# Reading a nanobody interface with a bacterial ABM domain protein

The target is a bacterial ABM domain-containing protein, and the sequence here may be just one domain of it. Its binding site is mostly helical, bordered by strands and loops.

Target sequence: MALMAIAVPILPGKTEQWKRFVDELNGPRRAEFEESRCCLGVHERAFLQTSPHGDMVIVTLEGPNPEEAFRQFGTGTDDFTRWFVQQVKEIHGMDLSQPALWSMPTLEVDSAQKIEKKAA

The binder is a 122-residue nanobody (VHH) with three binding loops, CDR1, CDR2 and CDR3.

Starting design: QVQLQESGGGLVQAGDSLRLSCTTSGSLSSLLVVGWFRQAPGEEREFGASISPSGYTRYADSVKGRFTISRDNAKNTVYLQMNSLKAEDTAVYYCAARDRNSRGPPGYYDYWGQGTQVTVSS

Computed backbone of the complex, before any changes:
């Protein structure tokens, strides 16, 4: 079981759209969201962080392979996946259907276990 | 308490197609995800494909484009259509399912079949 966290800036003026997107995930589209993430094998959480320097979303993914799951968020052809991809594109400028464009976050320190890294 | 029964395995030639079936002892609607895993000799069991009740699908990169998972609710059966088979597809294929009320962690499957052997000769 692993955890991945990614910070995703919200484009200027898009925070209210993000809140409506989350309202869909917590309401009418909740069942689709749950099924999608269960099929991908991840537990997803999203946090809104507001600041004078801009708003961002912190997403956490927990599962056996959260990076592989994240790369597949946008590969489905179903209506929910298409809607999710389009919302993320509009709110964040991020195209989930093209996962090769993303650099994944790197775990640098863990208080419960030593992180060993190769020297550059 | 759901039981899964795989069928359709066998010996085929490279380039052939094969369809696996997984029949459940109860309604598919009680299952949140049904998937196929495979295990080659000396290797770890690996995810192949999964399908949800609403038809969401997921595929491992190694099978994407060649394998198709589908479901038939009336027959309580999930299928794995395997096309363009290769020698490296040789494995025991397991059907697995996650209960709608599962308390397992993400990616955990509650029920497992006994497996069906697929052998692809080159």
């Amino acid at each position: 079981m692993a955890l991945m966290a990614i910070a995703v800036p919200i484009l200027p003026g898009k925070t209210e759209q993000w809140k409506r997107f989350v309202d869909e995930l917590n309401g009418p589209r909740r069942a689709e969201f749950e099924e999608s993430r269960c099929c991908l094998g991840v537990h997803e959480r999203a946090f809104l962080q507001t600041s004078p320097h801009g708003d961002m979303v912190i997403v956490t993914l927990e599962g056996p392979n959260p990076e592989e799951a994240f790369r597949q968020f946008g590969t489905g052809t179903d209506d929910f996946t298409r809607w999710f991809v389009q919302q993320v594109k509009e709110i964040h400028g991020m195209d989930l259907s093209q996962p090769a464009l993303w650099s994944m976050p790197t775990l640098e320190v863990d208080s419960a276990q030593k992180i060993e890294k190769k020297a550059a | 308490q759901v039981q899964l029964q795989e069928s359709g395995g066998g010996l085929v030639q490279a380039g052939d197609s094969l369809r696996l079936s997984c029949t459940t002892s109860g309604s598919l609607s009680s299952l949140l995800v049904v998937g196929w895993f495979r295990q080659a000799p000396g290797e770890e069991r690996e995810f192949g494909a999964s399908i949800s009740p609403s038809g969401y699908t997921r595929y491992a990169d190694s099978v994407k484009g060649r394998f198709t998972i589908s479901r038939d609710n009336a027959k309580n059966t999930v299928y794995l259509q395997m096309n363009s088979l290769k020698a490296e597809d040789t494995a025991v294929y397991y059907c697995a399912a996650r209960d709608r009320n599962s308390r397992g962690p993400p990616g955990y499957y509650d029920y497992w079949g006994q497996g069906t052997q697929v052998t692809v000769s080159s």

Every structure and outcome below comes from computational prediction, with nothing measured at the bench. Residues are numbered sequentially along each chain, not by an antibody scheme. Each mutant is made from the current lead, the best design so far, and is compared with it.

## G107→F

Problem: Binder G107, in CDR3, only grazes target G41 and P64. Suppose we are deciding whether to order G107→F. Should we expect better or worse binding than from the starting design?

Solution: Far worse, by prediction, so the start remains the current lead. The mutant cannot be placed reliably on the target, leaving no contacts to inspect. The ring may lack room, or the loop may need a backbone shape that glycine allows.

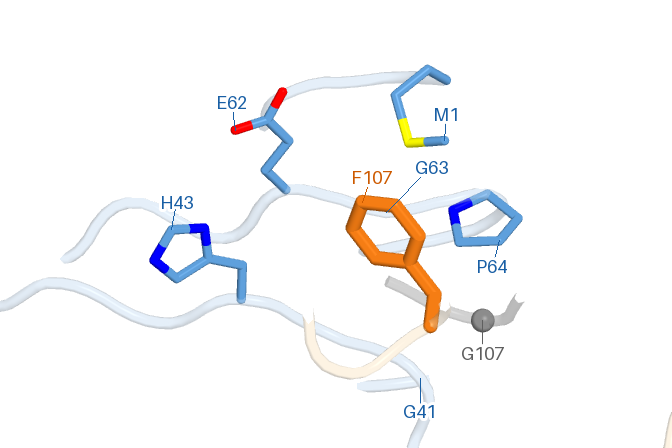
G107→F near target G41, H43 and P64, with the old side chain gray, the new one orange and target residues blue. Throughout, dashed lines are the polar contacts of just the one model drawn; the description keeps to bonds found in a majority of the models.

## Y56→M

Problem: Binder Y56, in CDR2, lies against target E35, S36, D78 and F80. How does Y56→M compare with the current lead?

Solution: It is predicted to outperform it by a wide margin, and becomes the current lead. Methionine touches the same residues. Its flexible, nonpolar chain probably settles beside target F80 more comfortably than a rigid ring does.

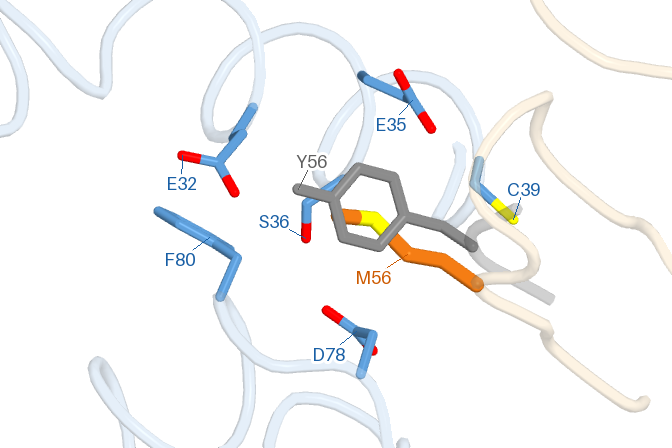
Y56→M among target E35, S36, D78 and F80.

## V33→L

Problem: Binder V33, in CDR1, rests on target C38 and C39. Does V33→L improve complementarity?

Solution: No, predicted binding worsens sharply. Leucine still meets both cysteines, and binder R58 gains contact with target C39, but binder L32, S52 and P106 lose target E35, C39 and E62, respectively. The longer side chain seems to nudge its neighbours out of place.

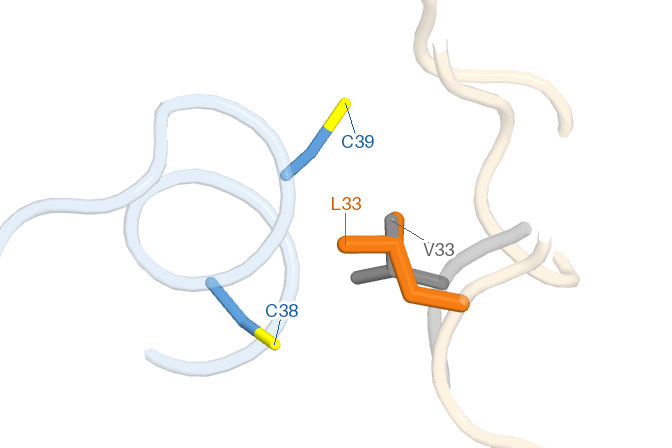
V33→L beside target C38 and C39.

## I51→F

Problem: Binder I51, in CDR2, has only glancing contact with target C39. Would I51→F bind better or worse than the current lead?

Solution: Worse; computed binding drops. Phenylalanine also just skims C39, so the contacts do not explain the result. The ring might disturb the nanobody's own packing beneath CDR2.

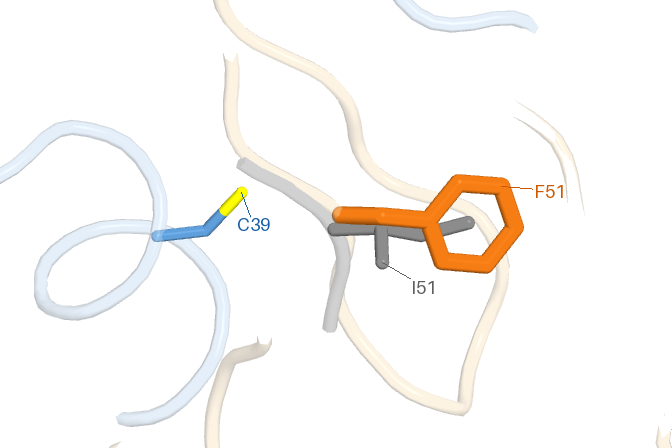
I51→F near target C39.

## R58→L

Problem: Binder R58, in CDR2, hydrogen-bonds to the backbone of target C39 and L40, leans on L40 and Q72, and forms a salt bridge with E68. How do you rate R58→L?

Solution: It is expected to fall far short of the current lead. Leucine touches target C39, L40 and Q72 but makes none of the polar bonds, and the salt bridge from binder D61 to target R71 also goes. A purely nonpolar side chain may cover polar groups here without offering them a partner.

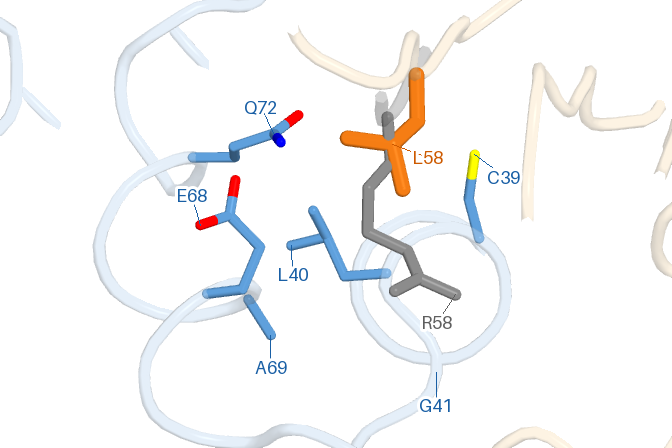
R58→L with target C39, L40, E68 and Q72.

## S50→F

Problem: Binder S50, in CDR2, hydrogen-bonds to the backbone of target C39. Does S50→F make a better fit?

Solution: No, modelled binding is much weaker. The ring contacts target C39 and L40 without that bond. Binder L32, V33 and S52 lose contacts at target E35, C38 and C39, while binder R58 gains bonds to the target's Q72 and F73 backbone and to D78. The added bulk probably shifts the interface, at a cost these new bonds do not repay.

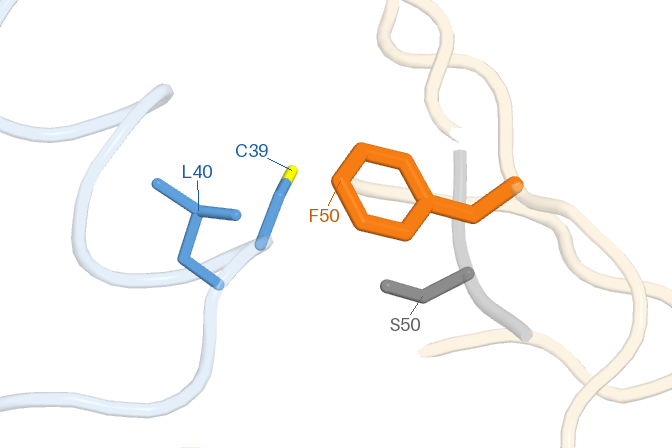
S50→F beside target C39 and L40.

## G107→D

Problem: Binder G107 brushes target G41 and P64. If we order G107→D, should binding rise or fall?

Solution: Predicted binding falls steeply, and no dependable bound arrangement emerges. Since an aromatic and an acidic replacement both fare badly, glycine's small size or backbone freedom is a likelier explanation than charge alone.

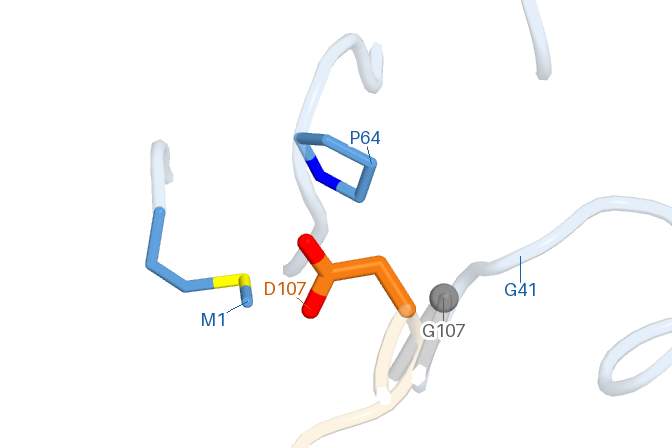
G107→D near target M1, G41 and P64.

## P53→K

Problem: Binder P53, in CDR2, sits against target E35. How does P53→K measure up to the current lead?

Solution: It outperforms it in the prediction, and the edit is carried forward alongside M56. The backbone of K53 now hydrogen-bonds to target E35, although binder P105 loses touch with target M1. Lysine supplies the backbone NH that proline lacks, and its positive charge may also suit this acidic patch.

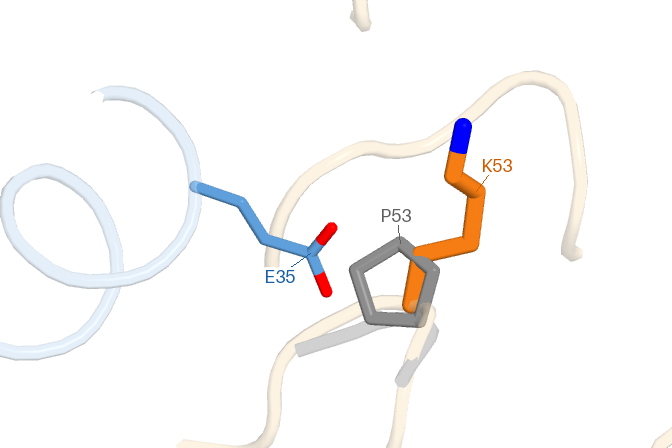
P53→K beside target E35.

## P106→D

Problem: Binder P106, in CDR3, nestles against target V42, H43, E62 and G63. Does P106→D improve the match between the surfaces?

Solution: No, computed binding worsens greatly. Aspartate keeps V42 and H43 and hydrogen-bonds to the H43 backbone and side chain, but loses E62 and G63. Binder P105 regains target M1, while binder R58 loses its bond to target C39 and binder D61 parts from target E68. Losing proline's rigidity and placing a negative charge near E62 plausibly outweigh the new bonds.

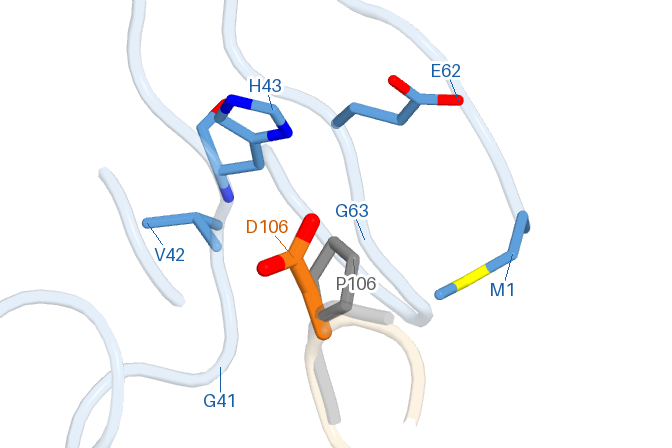
P106→D with target V42, H43, E62 and G63.

## R58→S

Problem: In the current lead, binder R58 lies against target C39 and L40, bonds to their backbone and pairs with E68. Would you order R58→S expecting stronger or weaker binding?

Solution: Stronger; predicted binding improves, and this mutant becomes the current lead. Serine stays against C39 and L40 and hydrogen-bonds to target Q72. Arginine's salt bridge therefore appears dispensable. Leucine's trouble, seen before K53 is present, more likely comes from bulk with no hydrogen-bonding group.

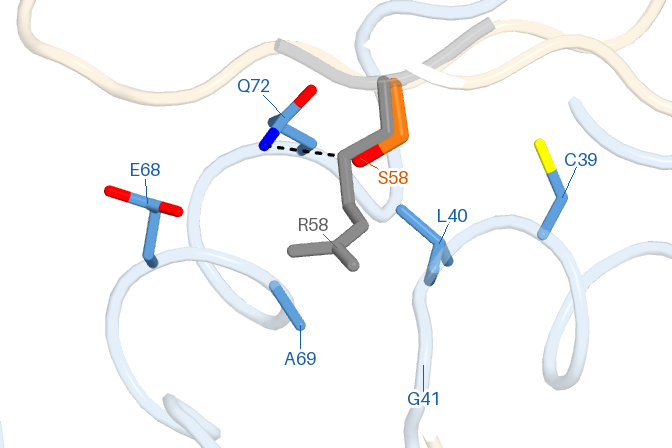
R58→S with target C39, L40, E68 and Q72.

## V33→A

Problem: Binder V33 covers target C38 and C39. What does V33→A do to the design's standing?

Solution: The mutant is predicted to underperform the current lead badly. Alanine scarcely reaches C38 and loses C39, though binder M56 picks up target E32. With leucine apparently too large and alanine too small, this spot seems closely matched to valine.

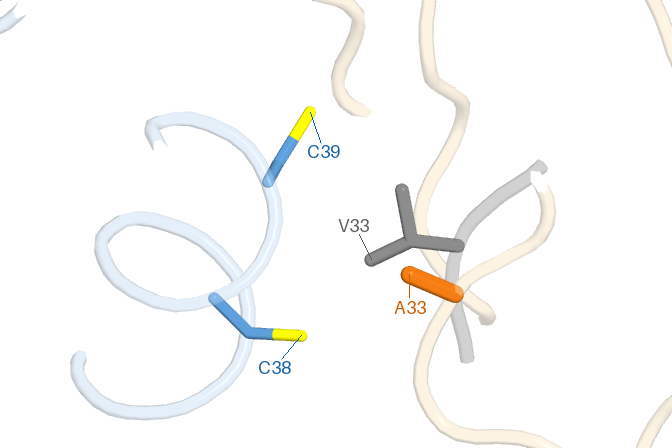
V33→A beside target C38 and C39.

## L32→M

Problem: Binder L32, in CDR1, touches target E35 and C38. Does L32→M improve complementarity?

Solution: No, modelled binding is essentially unchanged, and L32 stays. Methionine keeps both partners, while binder M56 gains target E32 and binder P106 loses target M1. Either of these similarly sized nonpolar chains seems able to do the job.

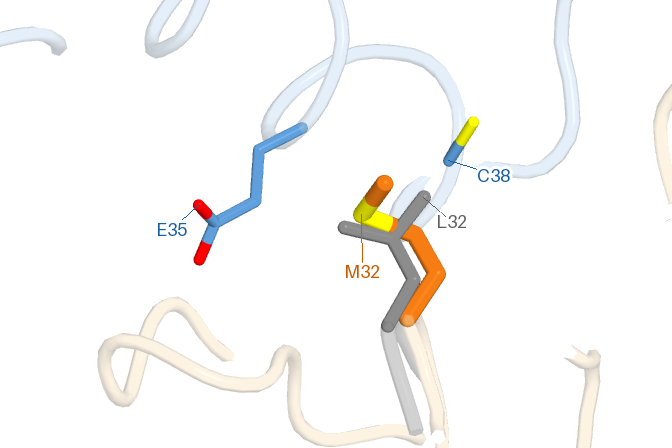
L32→M beside target E35 and C38.

## D99→P

Problem: Binder D99, in CDR3, makes no lasting contact with the target. As a candidate to order, is D99→P better or worse than the current lead?

Solution: Neither; predicted binding is about the same, and D99 is retained. Proline does not engage the target consistently either, and the loop apparently tolerates its constraint here.

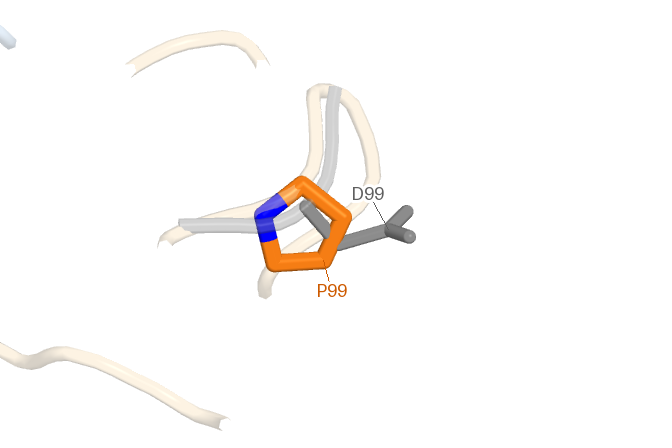
D99→P, with no target residue close enough to be drawn.

## K53→L

Problem: Binder K53 hydrogen-bonds through its backbone to target E35. How does K53→L compare?

Solution: It is expected to underperform the current lead. Leucine keeps the backbone bond, but binder P106 loses target M1 and G63. That bond alone thus cannot account for lysine's advantage over leucine, and a positive, water-friendly side chain near E35 probably contributes.

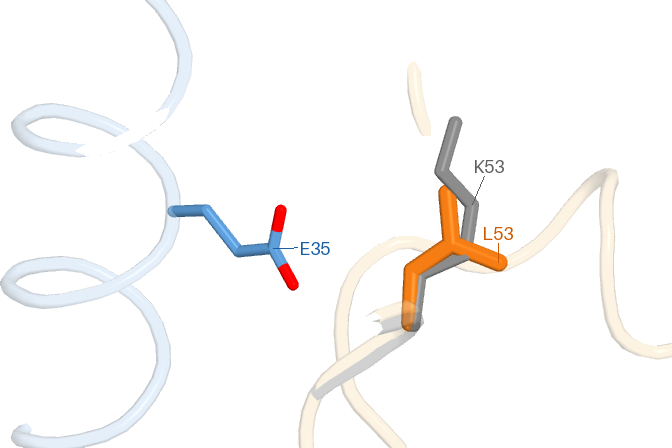
K53→L beside target E35.

## S50→E

Problem: Binder S50 still holds its hydrogen bond to the target's C39 backbone. Does S50→E suit the interface better?

Solution: No, predicted binding is far poorer, and the mutant's placement is too uncertain to read contacts from. Glutamate is longer than serine and, when charged, cannot donate a side-chain hydrogen bond. Together with phenylalanine, it suggests a tight space suited to a small hydroxyl.

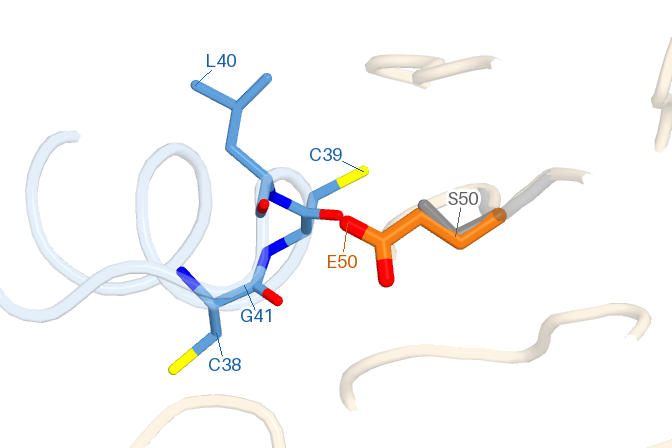
S50→E laid onto the earlier design's pose, with target C38, C39, L40 and G41.

## Y59→F

Problem: Binder Y59, in CDR2, makes a backbone hydrogen bond to target Q72. Would ordering Y59→F get us better or worse binding?

Solution: Neither; computed binding is about level, so Y59 remains. The backbone bond survives, as it needs no ring hydroxyl. Binder P106 loses target M1, seemingly at little cost.

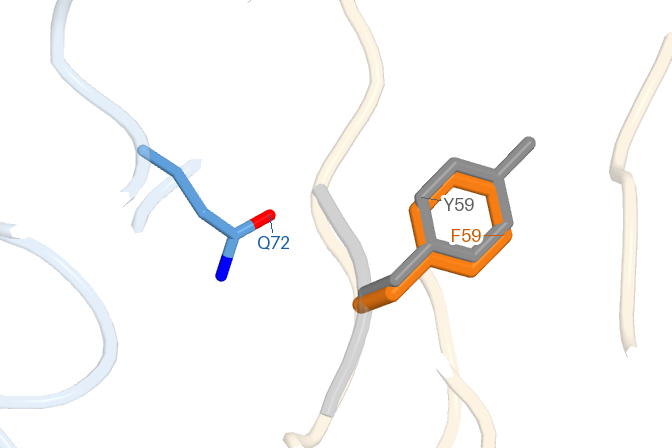
Y59→F beside target Q72.

## R98→W

Problem: Binder R98, in CDR3, rests against target C38. How does R98→W fare against the current lead?

Solution: It underperforms in the prediction, and R98 stays. Tryptophan also touches C38, so the contacts leave the drop unexplained. A broad, rigid ring may fit less easily than a flexible, charged chain.

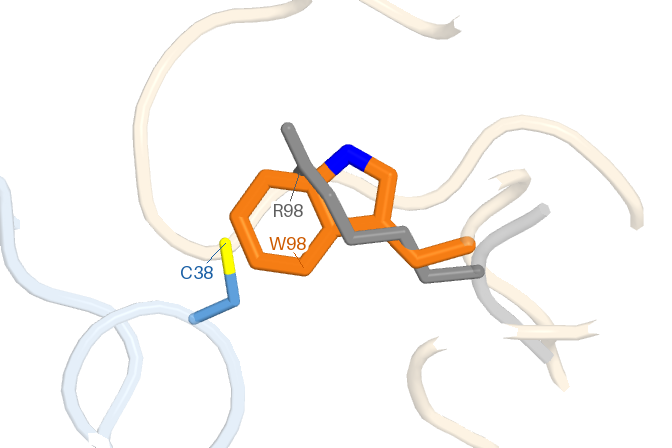
R98→W beside target C38.

## P53→K + Y56→M + R58→S

The best design overall carries these three CDR2 edits. It is predicted to bind far better than the start, and its interface is modelled with confidence.

Final design: QVQLQESGGGLVQAGDSLRLSCTTSGSLSSLLVVGWFRQAPGEEREFGASISKSGMTSYADSVKGRFTISRDNAKNTVYLQMNSLKAEDTAVYYCAARDRNSRGPPGYYDYWGQGTQVTVSS

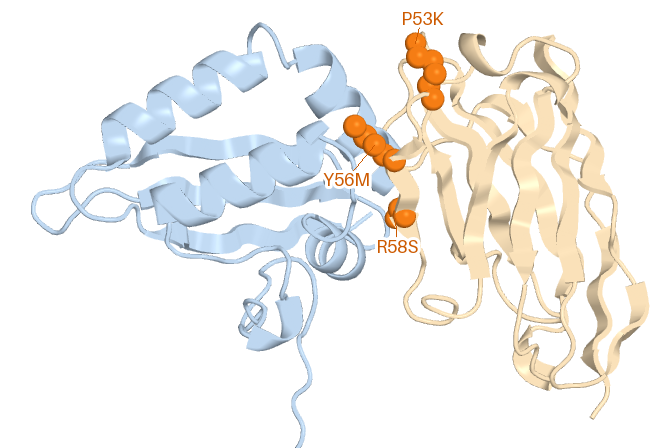
The whole final complex, with the target pale blue, the binder pale orange and the side chains that differ from the start as orange spheres.

## What this target wants from a binder

The predictions favor a close fit around target C38 and C39, with valine at binder position 33 and a small hydrogen-bonding serine at 50. At binder 58 they prefer serine, which reaches target Q72, to arginine, and strongly disfavor leucine.

Around target E35, binder residues 52 to 54 supply hydrogen bonds, and lysine is favored at 53 over proline or leucine. At binder 56, flexible methionine suits the patch by target F80 much better than tyrosine. In CDR3, the predictions favor proline at 106 against the target's strands, followed by glycine at 107.

Binder positions 32, 59 and 99 accept the substitutions tried, with no predicted gain. The edits to avoid are those that resize 33, enlarge 50 or 107, put an acid at 106, or bring large aromatic rings to 51 or 98. Across these models, extra hydrogen bonds do not rescue a mutant that disturbs the surrounding fit.